# Side chains at the interface: a minibinder for an XRE family regulator

The target is an XRE family transcriptional regulator from Betaproteobacteria.

Target sequence: MTSNPTAPPPELLRVVDAGALGPAIRARRRAQSLRIDDAASLSGVSVDLLSRLENGKGSVRLDKLLAVLDSLGLALVLGPKDHPTMQSVSRPGVEPAEQP

Starting minibinder sequence: SKEKEALIKGIIEAIKILDAIKDEKFAGLMKRLKEQLEALLEKVIKKGEVSESDIEEFEILYNLEKRLIEVIERDRREREEGEEEEQ

The predicted pose of the binder on its target:
Amino acid sequence: MTSNPTAPPPELLRVVDAGALGPAIRARRRAQSLRIDDAASLSGVSVDLLSRLENGKGSVRLDKLLAVLDSLGLALVLGPKDHPTMQSVSRPGVEPAEQP
Amino acid sequence: SKEKEALIKGIIEAIKILDAIKDEKFAGLMKRLKEQLEALLEKVIKKGEVSESDIEEFEILYNLEKRLIEVIERDRREREEGEEEEQ
Repeated sequence: MTSNPTAPPPELLRVVDAGALGPAIRARRRAQSLRIDDAASLSGVSVDLLSRLENGKGSVRLDKLLAVLDSLGLALVLGPKDHPTMQSVSRPGVEPAEQP
Repeated sequence: SKEKEALIKGIIEAIKILDAIKDEKFAGLMKRLKEQLEALLEKVIKKGEVSESDIEEFEILYNLEKRLIEVIERDRREREEGEEEEQ
């Protein structure tokens, strides 16, 4: 039996759309055994906001998103898509044989 | 073992830090975090050898404690700054 029903998220995540962000936030919260109300309080947001964010529903102000990320120990990095660091995150740490 | 001794010492220190914090807004979260640390301590004390999962569990709880402390300090600072700017 694998001990991996809620595998921890990858060390770094390349966010390609809003749909990837919600599940990653939920996974991070659950990995820390945080109740959703505790995480919302820690982030200074409502439970309803955090729930919608985790489920990928509606919109969220950027400052609220950043507050949630910060409270969960996450950060955003902004850079050119072609930057070597950005490209390394899109790889699982093995040879990039599929790149053109 | 040195790993077990170090882990126990770290958990006890983390609990002492939580006990020293006085904050009404986050009291529930602090209580639940302390309970998790105490449960880990009890588990680790009973083991002959600690596992990597025990160390990982502590790292998760410890990092959460650090973020909680940062949030508490920031929240307090923001309230103080807001009060000073009311004039």

Every structure and effect reported here comes from computing and rating a predicted interface, not from measurement.

## 1. L29->F, R32->Q, L64->Q and V71->W

The first design makes four substitutions in the starting binder, L29->F, R32->Q, L64->Q and V71->W, and ranks far worse. It has no reliable placement on the target, so only the old contacts offer clues. Binder R32, on helix 2, forms a salt bridge with target D38 that neutral glutamine cannot keep. Binder L64, on helix 3, covers hydrophobic target L34, while L29 and V71 both meet target L42, where aromatic rings may crowd each other. The starting design remains the incumbent, the best design so far.

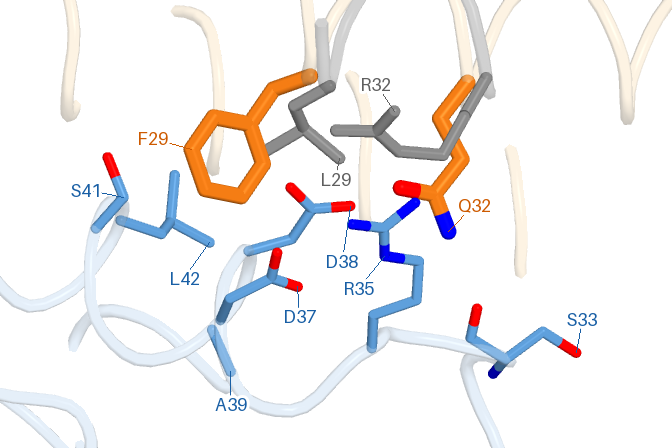
L29->F and R32->Q overlaid on the earlier pose near target R35, D38 and L42, with old side chains gray, new ones orange and target residues blue. Here and below, any dashes link polar atoms that lie close in one sampled model; some don't hold up in repeat predictions, and the text doesn't count them.

## 2. Q36->R

With Q36->R on binder helix 2, predicted binding is improved. The glutamine only grazes target Q32 and S33. Arginine hydrogen-bonds to the backbone of both and rests against S33, and binder L64 gains a contact with target Q32. The longer side chain probably reaches backbone oxygens left available where the target helix gives way to a loop. This design becomes the incumbent.

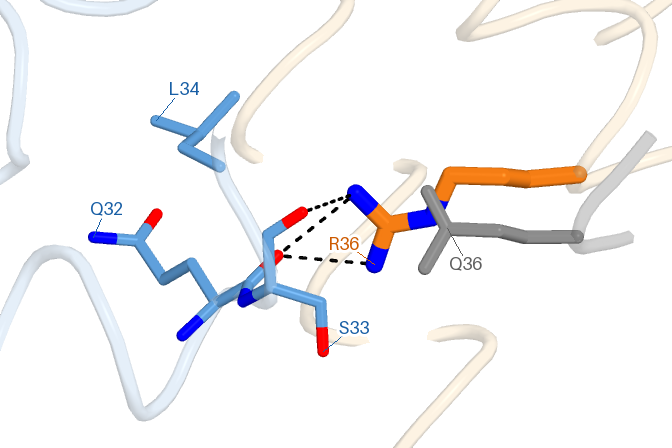
Q36->R beside target Q32, S33 and L34.

## 3. L29->I and V71->A

The modelled interaction gets stronger when L29->I and V71->A are made together. Binder I29 lies against target D38 and L42, as the leucine did, while A71 only brushes the target L42 that valine pressed against. Isoleucine's different branching or alanine's smaller size may let the helices settle better around L42, but the contacts show no clear gain, and neither substitution can be credited alone. Both are carried forward.

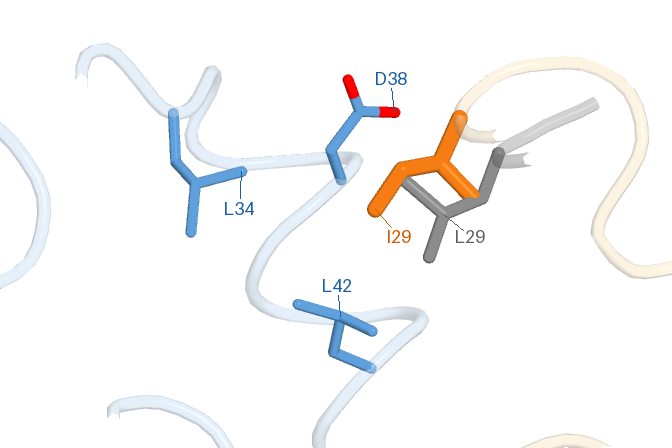
L29->I with target L34, D38 and L42.

## 4. I29->Y

I29->Y, on binder helix 2, is expected to hurt binding. Tyrosine keeps the contacts with target D38 and L42 and even adds target L34, so touching more of the target is not enough. Its bulky ring and polar hydroxyl may suit this partly hydrophobic site less well than a compact aliphatic side chain. The incumbent keeps I29.

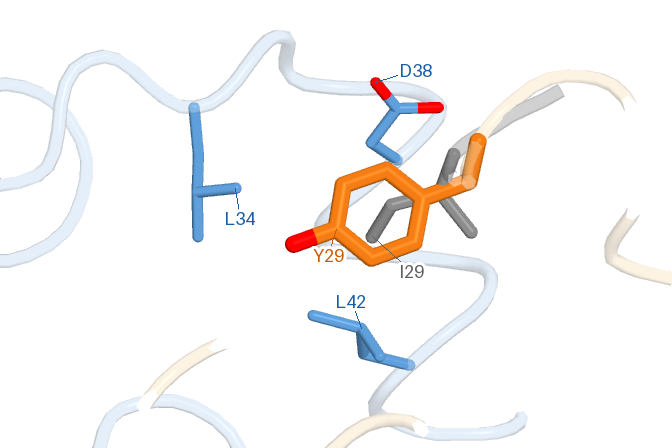
I29->Y with target L34, D38 and L42.

## 5. G28->A, R32->L, R67->E and L68->G

Combining G28->A, R32->L, R67->E and L68->G sends computed binding sharply down, leaving no trustworthy pose. In the incumbent, binder R67 hydrogen-bonds to target Q32 and the backbone of target S71, and lies along target S71, L72 and G73. Glutamate is shorter and lacks arginine's hydrogen-bond donors. The design also removes the salt bridge to target D38, which binder G28 only grazes, and the L68 side chain that covers target L42. Any of these losses could matter, and nothing is kept.

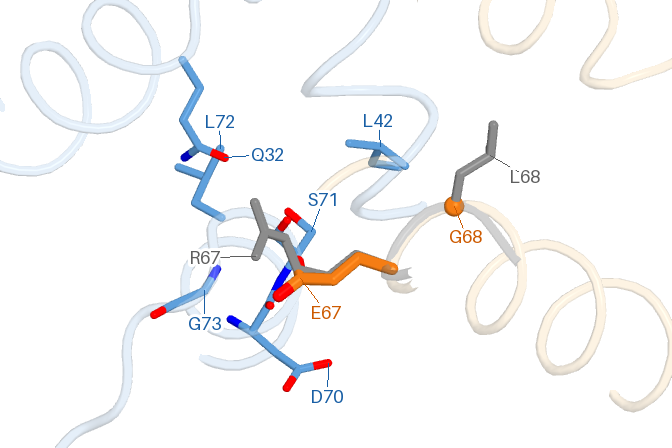
R67->E and L68->G overlaid on the earlier pose near target Q32, L42, S71 and L72.

## 6. I29->R and R36->Q

Predicted binding is greatly reduced by I29->R with R36->Q, and the binder's placement becomes uncertain. Glutamine at binder position 36 undoes the substitution that brought backbone hydrogen bonds in design 2. Yet the starting design docks with that glutamine, which casts suspicion on R29, a charged residue where isoleucine meets hydrophobic target L42. The incumbent stands.

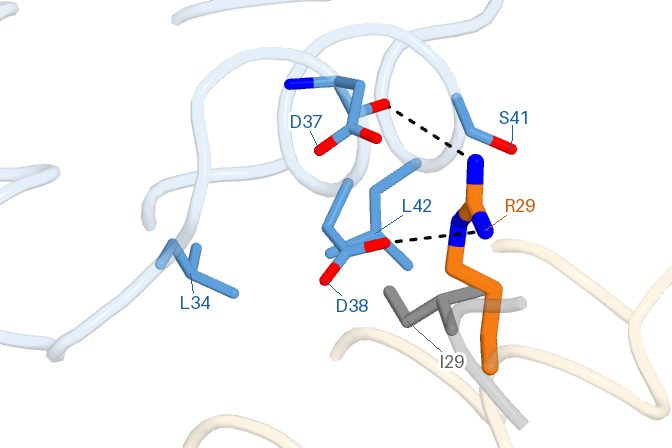
I29->R near target L34, D38 and L42.

## 7. F26->L, R32->Y, L64->F and R67->D

A design carrying F26->L, R32->Y, L64->F and R67->D ranks far worse and is dropped. No dependable pose emerges. Binder F26, in a loop, only skims target S41 in the incumbent, so the other substitutions are likelier causes. They remove the charge paired with target D38, enlarge the residue facing target Q32 and L34, and put a short acid where R67 donates hydrogen bonds.

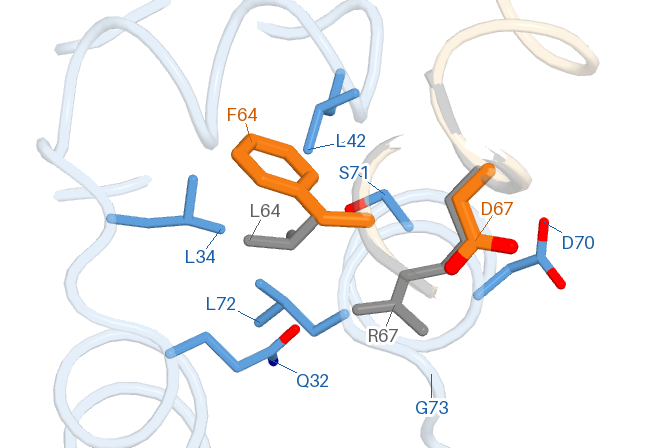
R67->D and L64->F overlaid on the earlier pose near target Q32, L34, D70 and S71.

## 8. E59->N

E59->N leaves predicted binding essentially unchanged. Neither glutamate nor asparagine at this position on binder helix 3 makes a lasting contact with the target, which probably explains why removing the charge matters so little. The incumbent retains E59.

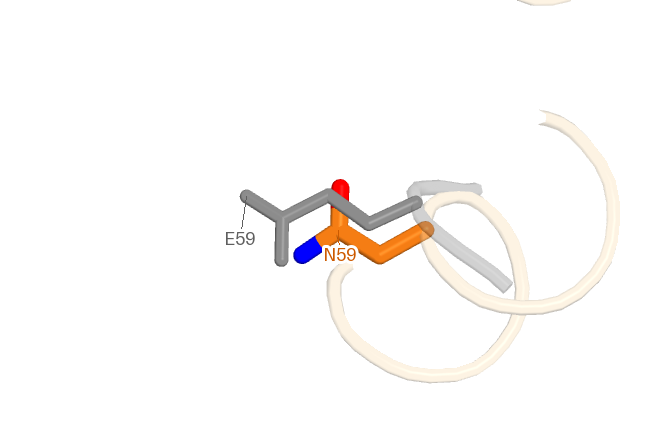
E59->N, with no target residue near enough to draw.

## 9. I29->L and R36->K

After I29->L and R36->K, the modelled interaction gets much weaker. Binder L29 still meets target D38 and L42. K36, however, loses both backbone hydrogen bonds and hardly reaches target S33, and binder L64 loses its contact with target Q32. This reverses the gains of design 2, suggesting that arginine's reach and forked head matter more than charge alone, although the leucine may contribute to the loss. Neither substitution is kept.

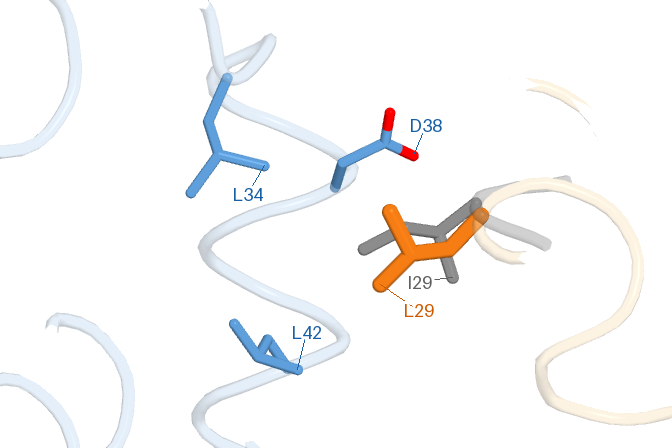
I29->L with target L34, D38 and L42.

## 10. R32->K

Computed binding goes down steeply with R32->K alone. Lysine keeps the salt bridge and packing with target D38 and remains near the like charge of target R35, but no longer lies against that residue. Two arginines can stack their flat, charge-spreading groups, so lysine may keep the repulsion while losing the compensating contact. Binder R32 stays, and its value appears to go beyond its positive charge.

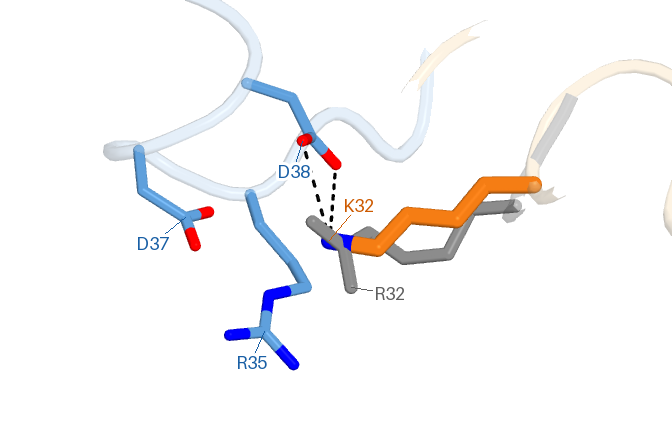
R32->K beside target R35, D37 and D38.

## 11. E70->K and E86->N

With E70->K and E86->N, both on binder helix 3, the design ranks about the same. Binder K70 forms a salt bridge with target D70 where the glutamate had no stable contact, and position 86 stays out of the interface. An exposed ion pair often gains little because water already solvates both charges well, which may be the case here. The incumbent is unchanged.

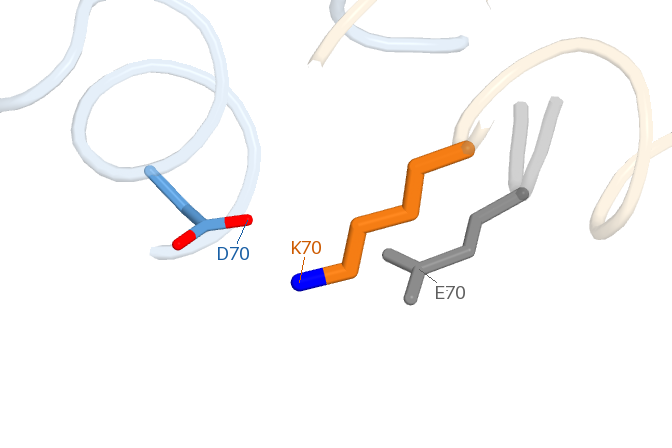
Binder E70->K beside target D70.

## 12. I29->A, R32->K, R36->F and I60->S

Together, I29->A, R32->K, R36->F and I60->S are expected to hurt binding badly, and the complex cannot be modelled with confidence. R32->K is already very costly alone. In addition, phenylalanine cannot make the hydrogen bonds of binder R36, and the smaller residues at 29 and 60 offer less surface to target L42 and Q32, respectively. Their separate costs are unknown, and the design is discarded.

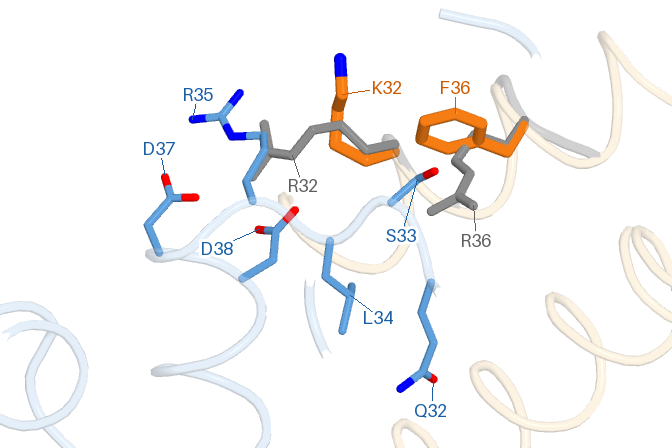
R32->K and R36->F overlaid on the earlier pose near target Q32, S33, R35 and D38.

## 13. R32->Y and R67->Q

The pair R32->Y and R67->Q reduces predicted binding greatly, with no convincing docked arrangement. Both new side chains can hydrogen-bond, but tyrosine cannot form the salt bridge with target D38. Glutamine is probably too short to link target Q32 and S71 as binder R67 does. The incumbent keeps both arginines.

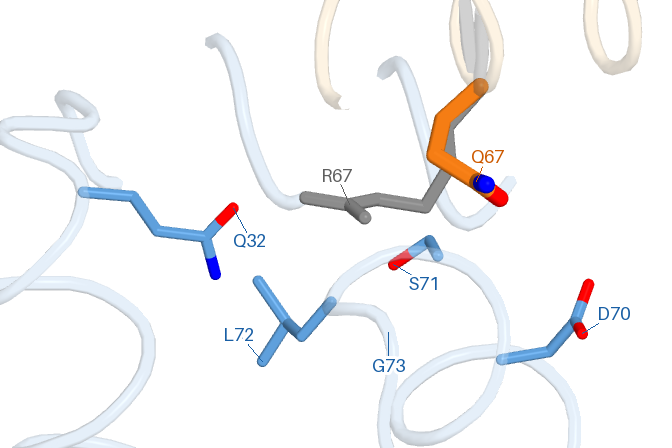
R67->Q overlaid on the earlier pose near target Q32, S71, L72 and G73.

## 14. L64->K

On its own, L64->K makes the modelled interaction far weaker and leaves the pose unresolved. This leucine on binder helix 3 sits against target Q32 and L34. Lysine would bring a charge against the hydrophobic L34, probably giving up water without finding an acidic partner. The single substitution shows that position 64 is sensitive in its own right, and L64 is retained.

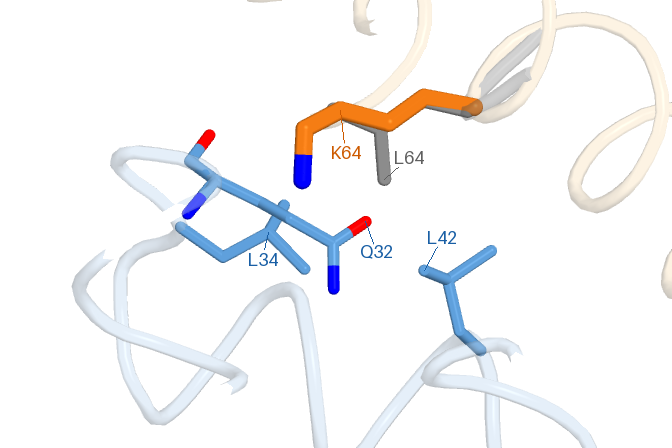
L64->K overlaid on the earlier pose near target Q32, L34 and L42.

## 15. R32->M and R74->E

When R32->M accompanies R74->E, computed binding falls a long way and no reliable placement is found. Each binder arginine has an acidic partner in the incumbent: R32 pairs with target D38, and R74 with target D70. Methionine removes the first attraction, and glutamate could turn the second into repulsion. Given design 10, losing R32 may be enough to explain the result. Both substitutions are rejected.

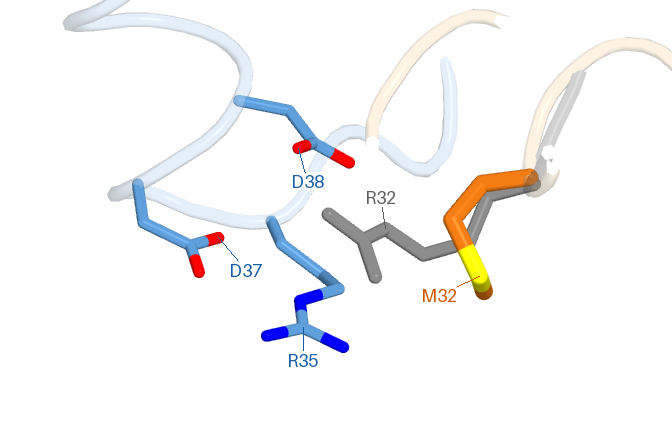
R32->M overlaid on the earlier pose near target R35, D37 and D38.

## 16. E3->M, E59->N, E65->N and E70->K

Replacing four binder glutamates through E3->M, E59->N, E65->N and E70->K gives a design that ranks better. The contacts do not explain why. Position 3 on helix 1 and the other three on helix 3 have no persistent target contact before or after, so the K70 salt bridge of design 11 does not recur. Binder R67 even loses its hydrogen bond to the backbone of target S71.

A less negative binder may suit a site bearing target D37, D38 and D70, although E59->N and E70->K made little difference in separate earlier designs. All four substitutions enter the incumbent.

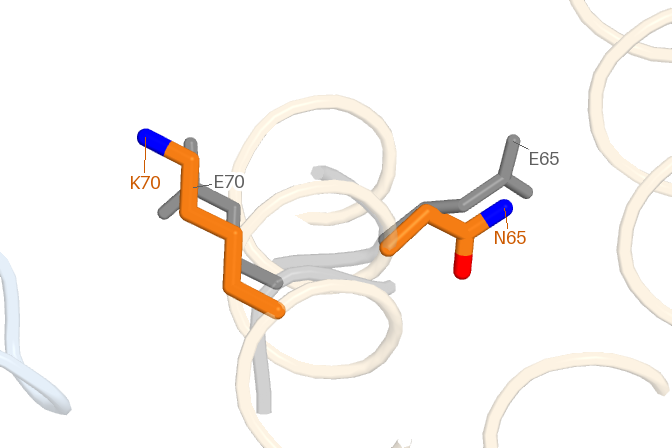
E70->K and E65->N, with no target residue near enough to draw.

## 17. S51->T and Q87->D

Computed binding holds about level with S51->T and Q87->D. Binder position 51 lies in a loop and position 87 at the chain's end, and neither engages the target consistently before or after. That probably explains their tolerance of change. Neither substitution is adopted.

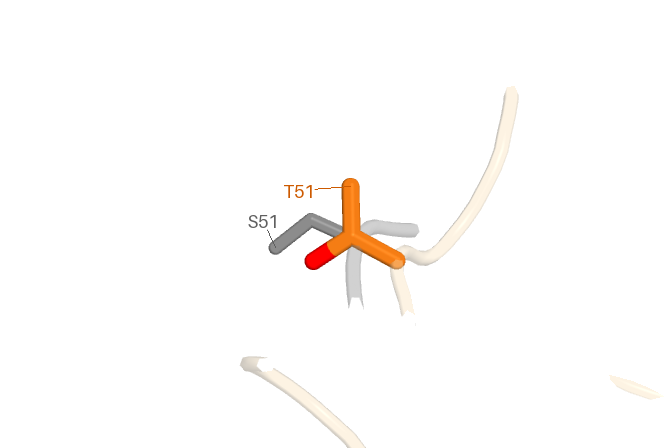
S51->T, with no target residue near enough to draw.

## 18. F26->I and R67->V

The design with F26->I and R67->V ranks far below the incumbent and is set aside. Binder V67 touches target L42 and S71 but gives up the hydrogen bond to target Q32 and the packing along L72 and G73. Elsewhere, binder R32 stops packing against target D38. Since position 26 loses only a glancing contact with target S41, the short, nonpolar valine is the likelier cause.

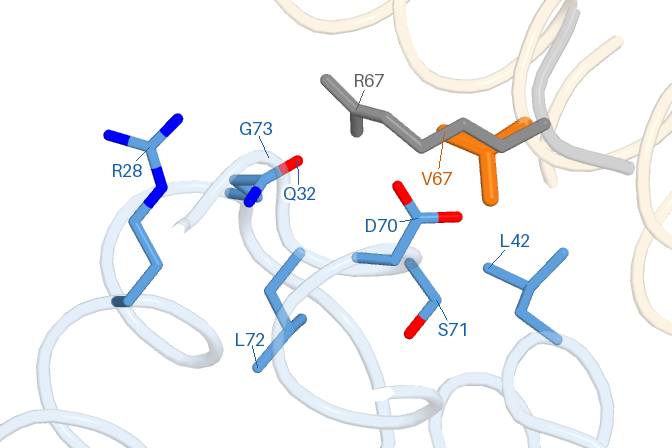
R67->V among target Q32, L42, S71, L72 and G73.

## 19. R36->S, L64->I, R67->G and R74->Y

Predicted binding is much reduced by R36->S, L64->I, R67->G and R74->Y, and the binder shifts on the target. Binder S36 loses the hold on the backbone of target Q32 and S33, and I64 keeps target L34 but loses Q32. Binder G67 merely brushes target L42 in place of the arginine's broad contacts. R74, which in this incumbent only skims target L42, S43 and G44, gives way to a tyrosine with no lasting contact. The combined losses around target Q32 plausibly drive the shift, and the incumbent stays.

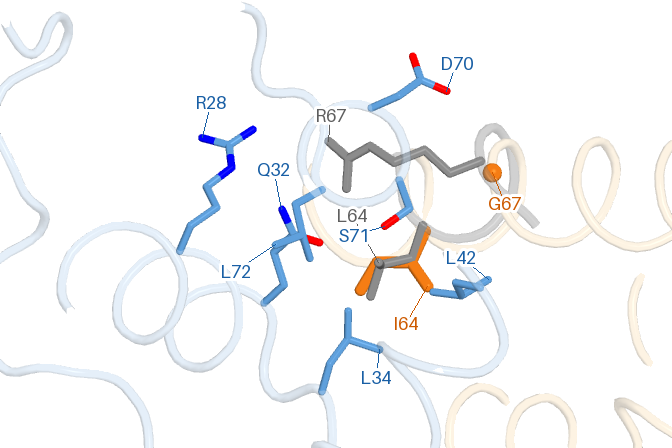
R67->G and L64->I near target Q32, L34, L42 and S71.

## What this target wants from a binder

Design 16 is the best overall. It ranks far better than the start and has a confidently predicted interface. It carries Q36->R from design 2, L29->I and V71->A from design 3, and its own E3->M, E59->N, E65->N and E70->K.

Final sequence: SKMKEALIKGIIEAIKILDAIKDEKFAGIMKRLKERLEALLEKVIKKGEVSESDIEEFNILYNLNKRLIKAIERDRREREEGEEEEQ

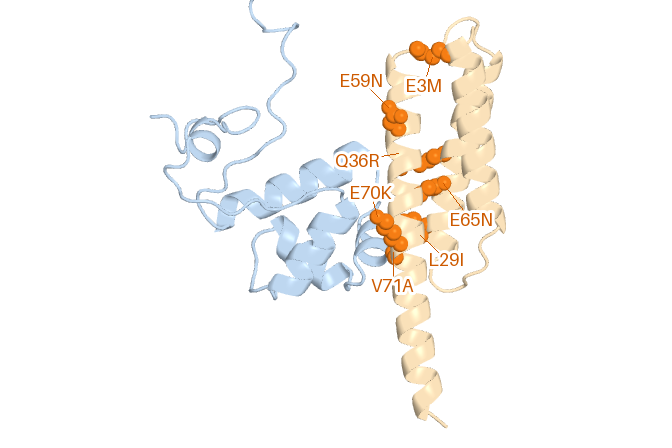
The whole final complex, with the target pale blue, the binder pale orange and side chains that differ from the start as orange spheres.

The predictions favor aliphatic side chains on binder helices 2 and 3 facing target L34 and L42. Binder I29, L68 and A71 gather around target L42, L64 covers target L34 and Q32, and I60 also rests on target Q32.

Around this patch, they favor three binder arginines. R32 pairs with target D38 while lying against target R35. R36 hydrogen-bonds to the backbone of target Q32 and S33. R67 hydrogen-bonds to target Q32 and stretches along target S71, L72 and G73. Single substitutions support the choice of arginine at 32 and 36, whereas the case for R67 rests on its contacts and on designs with several changes. Fewer glutamates outside the interface may also help, for reasons that remain uncertain.

The predictions disfavor lysine at binder position 64, tyrosine at 29 and probably a charge at 29 too. They also argue against treating lysine as a stand-in for arginine, clearly at 32 and probably at 36, where the shape of the charged group appears to matter alongside its sign.